# A nanobody against an EF-Tu-like domain protein from Ruania

The target is a translation elongation factor EFTu-like domain-containing protein from Ruania: MFWRKRKAKDSATTTGPTEFTAGSLTVESVFTITGRGTVVAGTVDSGSLAEGQHVTVLRSGQVVVASRIAGVEMFQQRGTVAEAGVQAGLLLEGVHRTMVEPGDVVVG

The starting binder is a 118-residue nanobody: QVQLVESGGGLVRPGGSLRLSCAASGSISGLFSVGWYRQAPGKQRELVARIFSSGSTDYADSVKGRFTISRDNAKNAVYLQMNSLKPEDTAVYYCNALDWKAGGRQYWGQGTQVTVSS

A model of the two together, with the target as the first chain:
Amino acid sequence: MFWRKRKAKDSATTTGPTEFTAGSLTVESVFTITGRGTVVAGTVDSGSLAEGQHVTVLRSGQVVVASRIAGVEMFQQRGTVAEAGVQAGLLLEGVHRTMVEPGDVVVG
Amino acid sequence: QVQLVESGGGLVRPGGSLRLSCAASGSISGLFSVGWYRQAPGKQRELVARIFSSGSTDYADSVKGRFTISRDNAKNAVYLQMNSLKPEDTAVYYCNALDWKAGGRQYWGQGTQVTVSS
């Protein structure tokens, strides 16, 4: 049987859902940590958000910036995964504090 | 809302030790981080060490292995144990807190002098 020439297509796409973790956090505050960068803080609305996860910051439904969670800080709790209901600060890789604001939503 | 008071500074010979204390008027367990910065004459204030609400810690490269930050929630205090002190550690040391709920508001103490001299 012939190996299909659509090898190029199977690469990119995309197609397959690559649903990682269906989590969201509404930003309540934004601040910088000396030597680390920008943290967005809030309570996880649904699902979970984890260190290493790629996320998108939305403002009124529109993409503001795409990033990666480089770190998770949780109120009096150790770990790298913030579950729904948890108050967390997410260190966003490569994001300047002026790019994000309270009311934005981080989705994974 | 949060007042920070440092203590424990002083004069010490090279190789000696000091323990700095930072007492808070409000609960430190609810803050995003509490830590220590230092400023030598003519230099910019720099991070020395900090402890996050989770208990995770950061240290400046210049103090790793010599300084240890710790937190005692029951005493509402943060400590900096400074060992193997060098003249380069001479500075005013400031306690700093970063408030989670106040949009990342920072609070600073008045500072305590550490002098390391032969």
């Amino acid at each position: 049987m012939f190996w299909r020439k659509r090898k190029a297509k199977d690469s990119a796409t995309t197609t397959g859902p690559t649903e990682f973790t269906a989590g969201s956090l509404t930003v309540e505050s934004v601040f910088t940590i000396t030597g680390r960068g920008t943290v967005v803080a809030g309570t996880v609305d649904s699902g979970s958000l984890a260190e290493g996860q790629h996320v998108t910051v939305l403002r009124s439904g529109q993409v503001v910036v795409a990033s990666r969670i480089a770190g998770v800080e949780m109120f009096q709790q150790r770990g790298t995964v913030a579950e729904a209901g948890v108050q967390a600060g997410l260190l966003l890789e490569g994001v300047h504090r002026t790019m994000v604001e309270p009311g934005d939503v981080v989705v994974g | 809302q949060v007042q920070l008071v440092e203590s424990g500074g002083g004069l010490v010979r090279p190789g000696g030790s000091l323990r700095l204390s930072c007492a808070a008027s409000g609960s430190i367990s609810g803050l995003f981080s509490v830590g220590w910065y230092r400023q030598a004459p003519g230099k910019q204030r720099e991070l020395v060490a900090r402890i996050f609400s989770s208990g995770s810690t950061d240290y400046a490269d210049s103090v790793k292995g010599r300084f240890t930050i710790s937190r005692d929630n029951a005493k509402n205090a943060v400590y900096l144990q400074m060992n193997s002190l060098k003249p380069e550690d001479t500075a005013v040391y400031y306690c700093n807190a970063l408030d989670w709920k106040a949009g990342g508001r920072q609070y600073w103490g008045q500072g305590t002098q550490v002098t390391v001299s032969s």

The site spans several target strands and their loops. Phe31, Ile33 and Val39 offer a hydrophobic patch, with Thr34 and Arg36 nearby. A second stretch runs from Glu73 through Phe75 and Gln76 to Arg78.

All structures and binding outcomes here are computed rather than measured. Numbering is sequential along each chain and follows no antibody scheme. Each variant is made from the current lead, initially the starting binder.

## 1. S54Q

Against the current lead, S54Q is predicted to lose on binding. Ser54, in the binder's CDR2 loop, hydrogen-bonds to target Glu73. Glutamine instead reaches the backbone of target Val72 and Gly79, while binder Ser53 and Gly55 lose their hydrogen bonds. The longer side chain may unseat the loop.

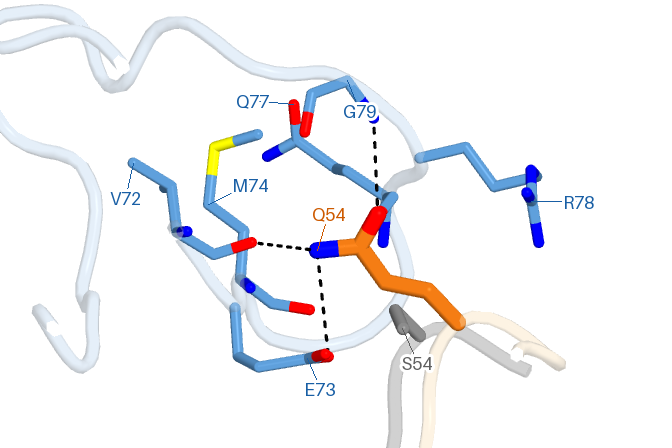
S54Q near target Val72, Glu73 and Gly79, with the old side chain gray, the new one orange and target residues blue. In every panel, a dashed line is a polar contact in that particular model; only those that persist from model to model count as bonds in the text.

## 2. S56G

With S56G, the target is expected to find the binder about as tight a partner. CDR2 Ser56 only grazes target Arg78, so glycine, which makes no lasting contact, probably gives up little. The lead keeps serine.

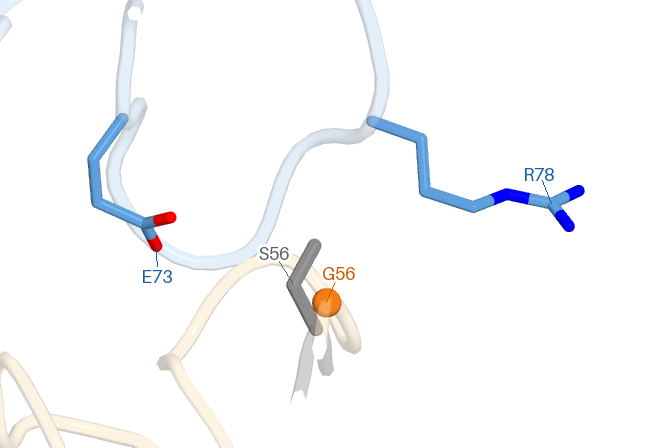
S56G near target Glu73 and Arg78.

## 3. G55S

Modelling suggests that G55S leaves the interface about as strong. This CDR2 position hydrogen-bonds to target Arg78 through its backbone, which serine does just as glycine did. The substitution is not adopted.

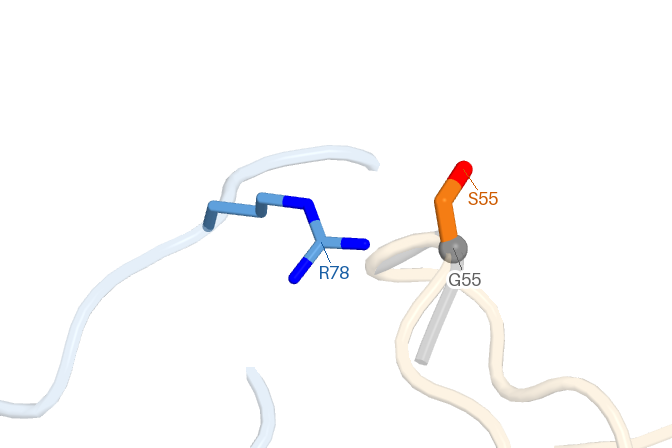
G55S beside target Arg78.

## 4. F32Y+D58G

Following F32Y+D58G, predicted binding is greatly reduced. In the lead, CDR1 Phe32 rests against the target's hydrophobic patch and Glu73, and CDR2 Asp58 forms a salt bridge with target Arg36. The variant cannot be placed reliably on the target. Burying a hydroxyl or removing the charge could each be responsible.

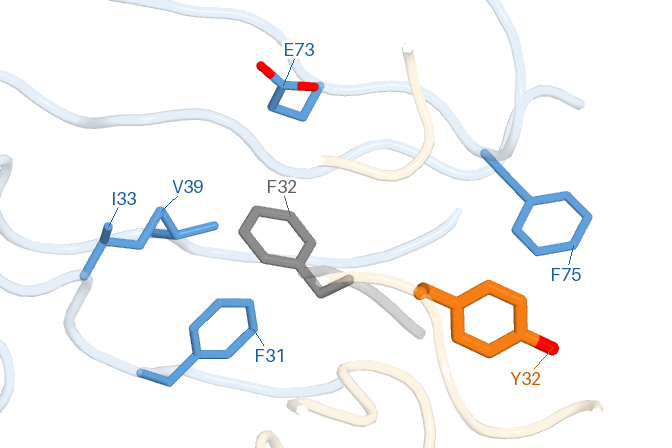
F32Y, laid onto the earlier design's pose, near target Phe31, Ile33, Val39 and Glu73.

## 5. R50L

For R50L, predicted affinity rises. CDR2 Arg50 hydrogen-bonds to the backbone of target Thr34, but holds a positive charge close to target Arg36. Leucine merely brushes target Ile33, yet binder framework residues Tyr37 and Leu47 now settle against Thr34 and Arg36, respectively. Relief of repulsion plausibly outweighs the lost bond. This variant becomes the lead.

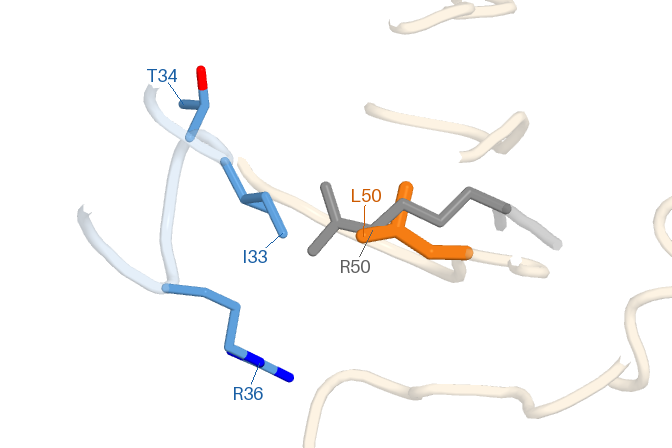
R50L near target Ile33, Thr34 and Arg36.

## 6. G30P+Q106I

The G30P+Q106I variant is modelled as engaging the target far less strongly than the current lead, and its placement is uncertain. CDR1 Gly30 lies lightly against target Phe75 and Gln76, while CDR3 Gln106 hydrogen-bonds to the backbone of target Thr32. Proline restricts the loop and isoleucine's side chain cannot make that bond, so either may contribute.

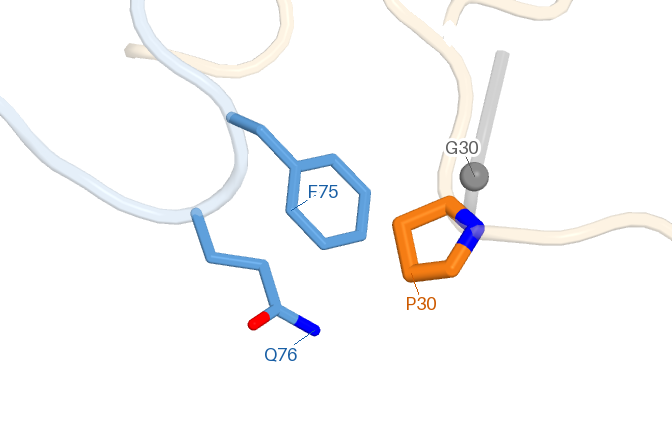
G30P near target Phe75 and Gln76.

## 7. F32L+S53N

Against the current lead, F32L+S53N loses on predicted binding. Binder Leu32 retains most of phenylalanine's partners but misses target Val39. In CDR2, Ser53 hydrogen-bonds to the backbone of target Gln76, whereas Asn53 here only skims that stretch. This variant cannot separate the two effects.

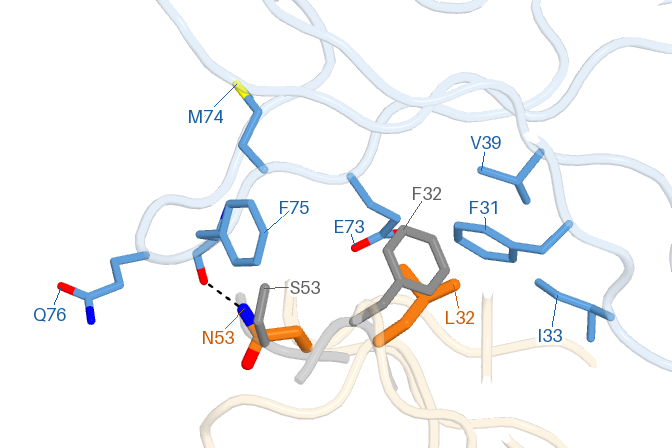
F32L+S53N near target Phe31, Val39, Glu73 and Gln76.

## 8. F32V+S54L

With F32V+S54L, the binder is expected to be a much looser partner. No dependable bound structure emerges. Valine presumably covers less of the target's hydrophobic patch than Phe32, and leucine lacks the hydroxyl that Ser54 offers target Glu73.

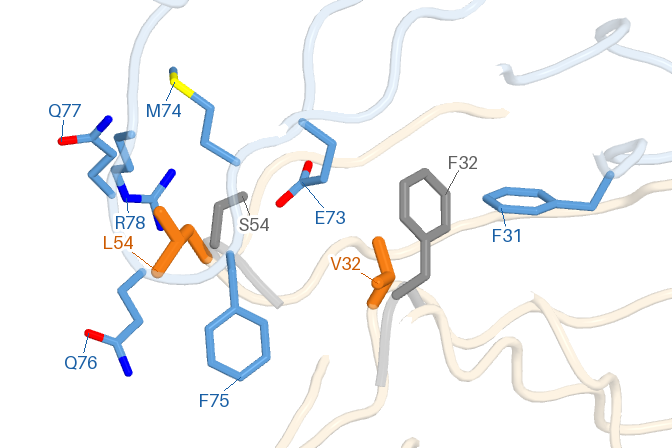
F32V+S54L near target Phe31, Glu73 and Arg78.

## 9. G30S+L50R

Modelling indicates that G30S+L50R weakens the interface. Binder Ser30, like glycine, hardly meets target Phe75. Restored Arg50 regains its bond to target Thr34 but again crowds target Arg36 with like charge, and binder Leu47 loses its contact there. Repulsion is a plausible cause, though the serine may contribute.

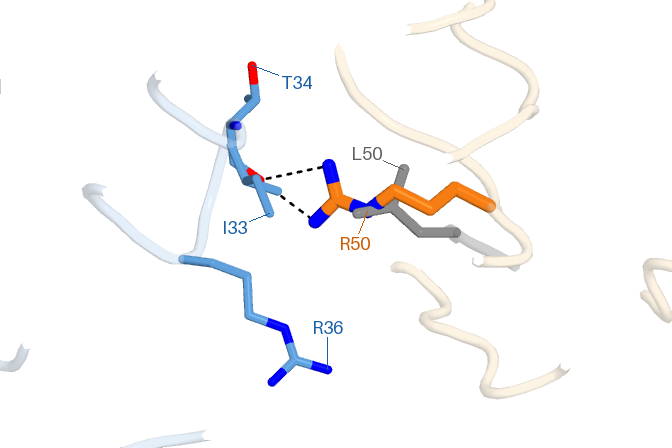
L50R near target Ile33, Thr34 and Arg36.

## 10. S54T

Following S54T, computed binding is sharply reduced. Threonine preserves serine's hydrogen bond to target Glu73, but binder Ser53 and Gly55 lose theirs to target Gln76 and Arg78, as they did with glutamine at this position. The loop seems to have little room for even one extra methyl group.

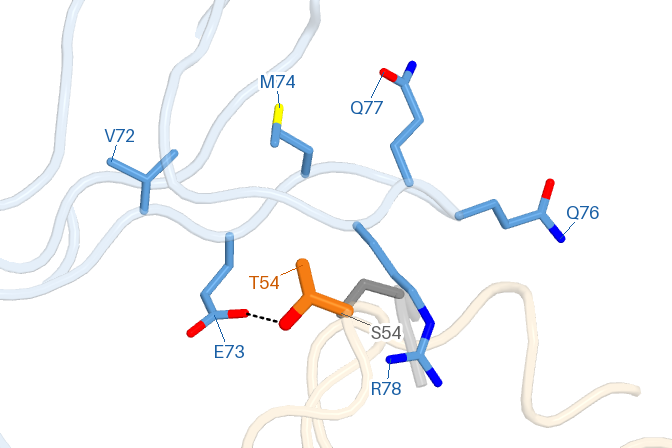
S54T near target Glu73, Gln76 and Arg78.

## 11. D58E

For D58E, predicted affinity stays about level. Both acids form the salt bridge with target Arg36, suggesting that charge matters more than reach. Nearby packing shifts, with binder Leu50 closing on target Ile33 and binder Leu47 leaving Arg36. The lead retains aspartate.

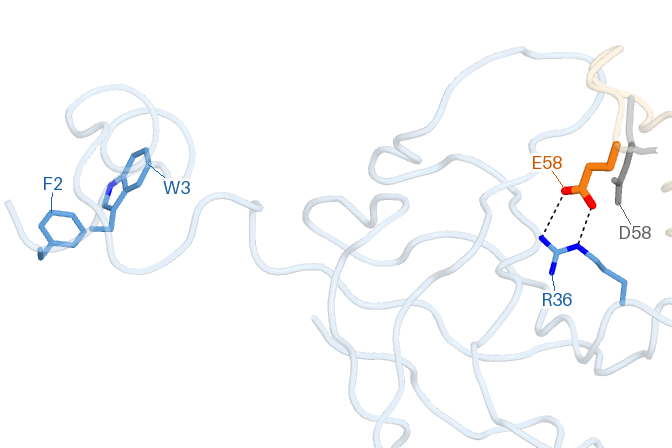
D58E with target Phe2, Trp3 and Arg36.

## 12. F32L

The F32L variant is predicted to engage the target less strongly than the current lead. Leucine still meets target Phe31 and Glu73 but no longer Ile33 or Val39, and CDR3 Trp100 loses a backbone hydrogen bond to target Ser29. A broad aromatic ring appears to fit here better than a smaller aliphatic group.

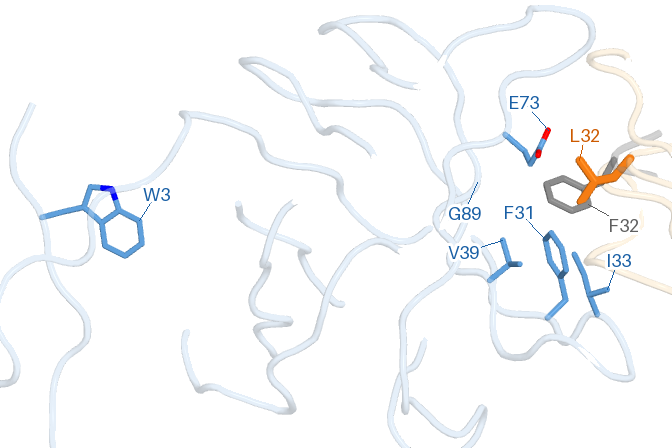
F32L near target Phe31, Ile33, Val39 and Glu73.

## 13. S53N+L98I

Against the current lead, S53N+L98I is predicted to win on binding. Binder Asn53 keeps serine's bond to the backbone of target Gln76 and now lies against target Phe75. CDR3 Ile98 covers target Phe31, as leucine did. Neither substitution is tested alone, and Asn53 sat differently in variant 7, so context may matter.

Binder Phe32 also draws away from target Ile33 and Val39, so those contacts alone may not explain the F32L result. Both substitutions join R50L in the new lead.

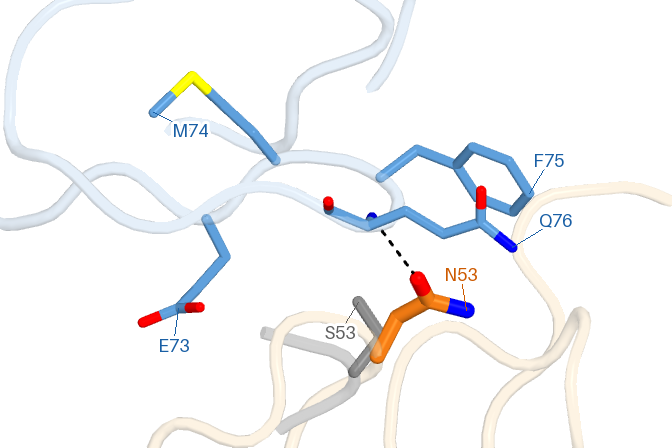
S53N near target Glu73, Met74, Phe75 and Gln76.

## 14. G30L+G104T

With G30L+G104T, the target is expected to find the binder a far looser partner. Binder Leu30 makes fuller contact with target Phe75 than glycine did, while CDR3 position 104 remains at the margin of target Phe31. Binder Gly55 loses its bond to target Arg78, but the contacts hardly explain so large a drop. One or both of the replaced glycines may support a particular loop shape.

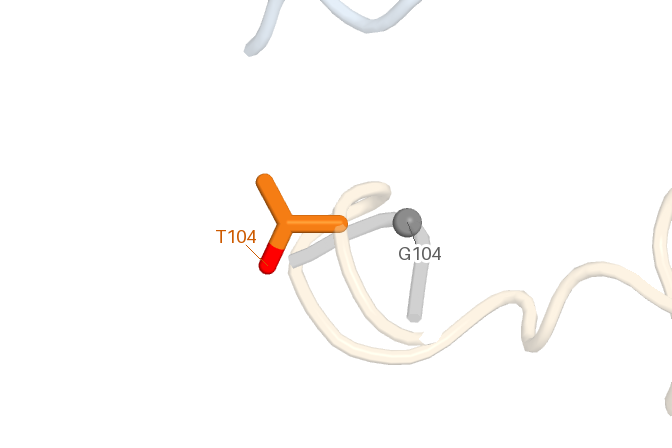
G104T, with the old binder laid onto the new pose and no target residue close enough to draw.

## 15. N53S+D58E

Modelling suggests that N53S+D58E weakens the interface. Binder Ser53 loses asparagine's close contact with target Phe75 and its bond to target Gln76, while Glu58 preserves the salt bridge to target Arg36. Because D58E alone was about neutral in the previous lead, position 53 is the likelier cause.

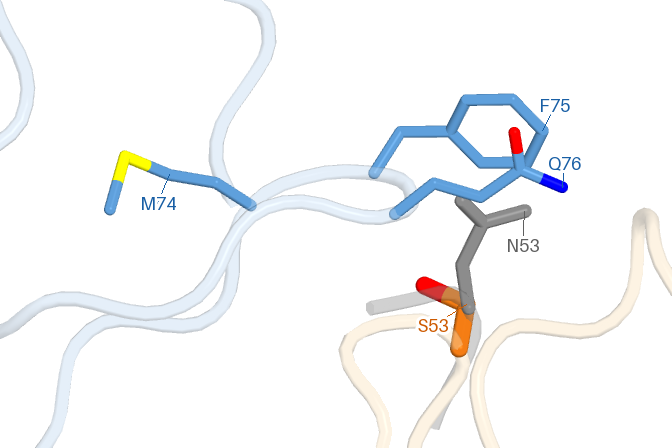
N53S near target Met74, Phe75 and Gln76.

## 16. L50R

Following L50R, predicted binding is greatly reduced. Leucine's packing against target Ile33 gives way to arginine's bond with the target Thr34 backbone and its charge beside target Arg36. Binder Tyr37, Leu47 and Asn53 all lose packing contacts. This reversal of variant 5 supports the inference that positive charge is costly here.

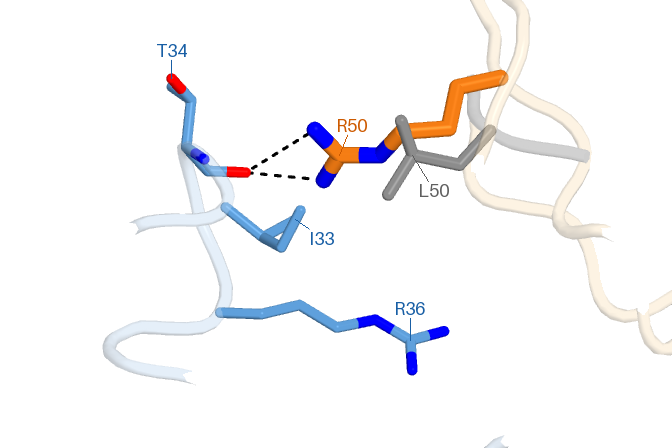
L50R beside target Ile33, Thr34 and Arg36.

## What the target asks of a binder

The best design is variant 13, carrying R50L+S53N+L98I and predicted to bind far better than the start, with a confidently modelled interface: QVQLVESGGGLVRPGGSLRLSCAASGSISGLFSVGWYRQAPGKQRELVALIFNSGSTDYADSVKGRFTISRDNAKNAVYLQMNSLKPEDTAVYYCNAIDWKAGGRQYWGQGTQVTVSS

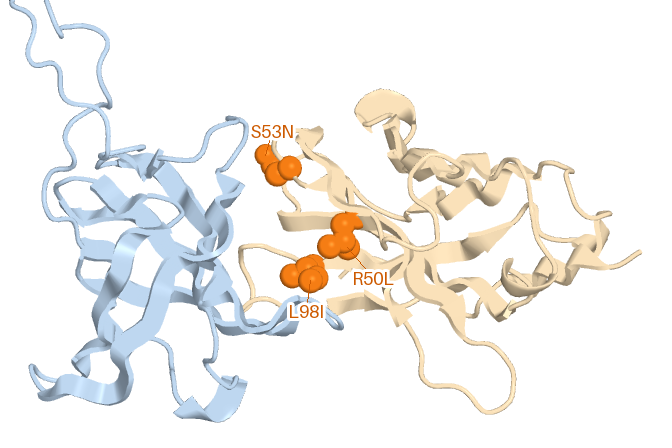
The final complex, with the target pale blue, the binder pale orange and side chains that differ from the start as orange spheres.

Around target Arg36, the predictions favor neutral, hydrophobic leucine at binder position 50 and are about equally content with either acid at 58. They disfavor arginine at 50 despite its hydrogen bond.

Over target Phe31, they favor phenylalanine at binder position 32, accompanied by an aliphatic residue at 98. Binder Trp100, never varied, provides broad packing against target Ala41, Met74, Phe75, Gln87 and Ala88.

Along target Glu73 to Arg78, they favor a closely fitted, hydrogen-bonded CDR2: asparagine at 53, in a design that also carries Ile98, and a small serine at 54. Position 55 tolerates serine and 56 glycine. The predictions argue against enlarging binder Ser54 or shrinking Phe32 and, on the weaker evidence of paired substitutions, against disturbing binder Gly30, Gly104 or Gln106.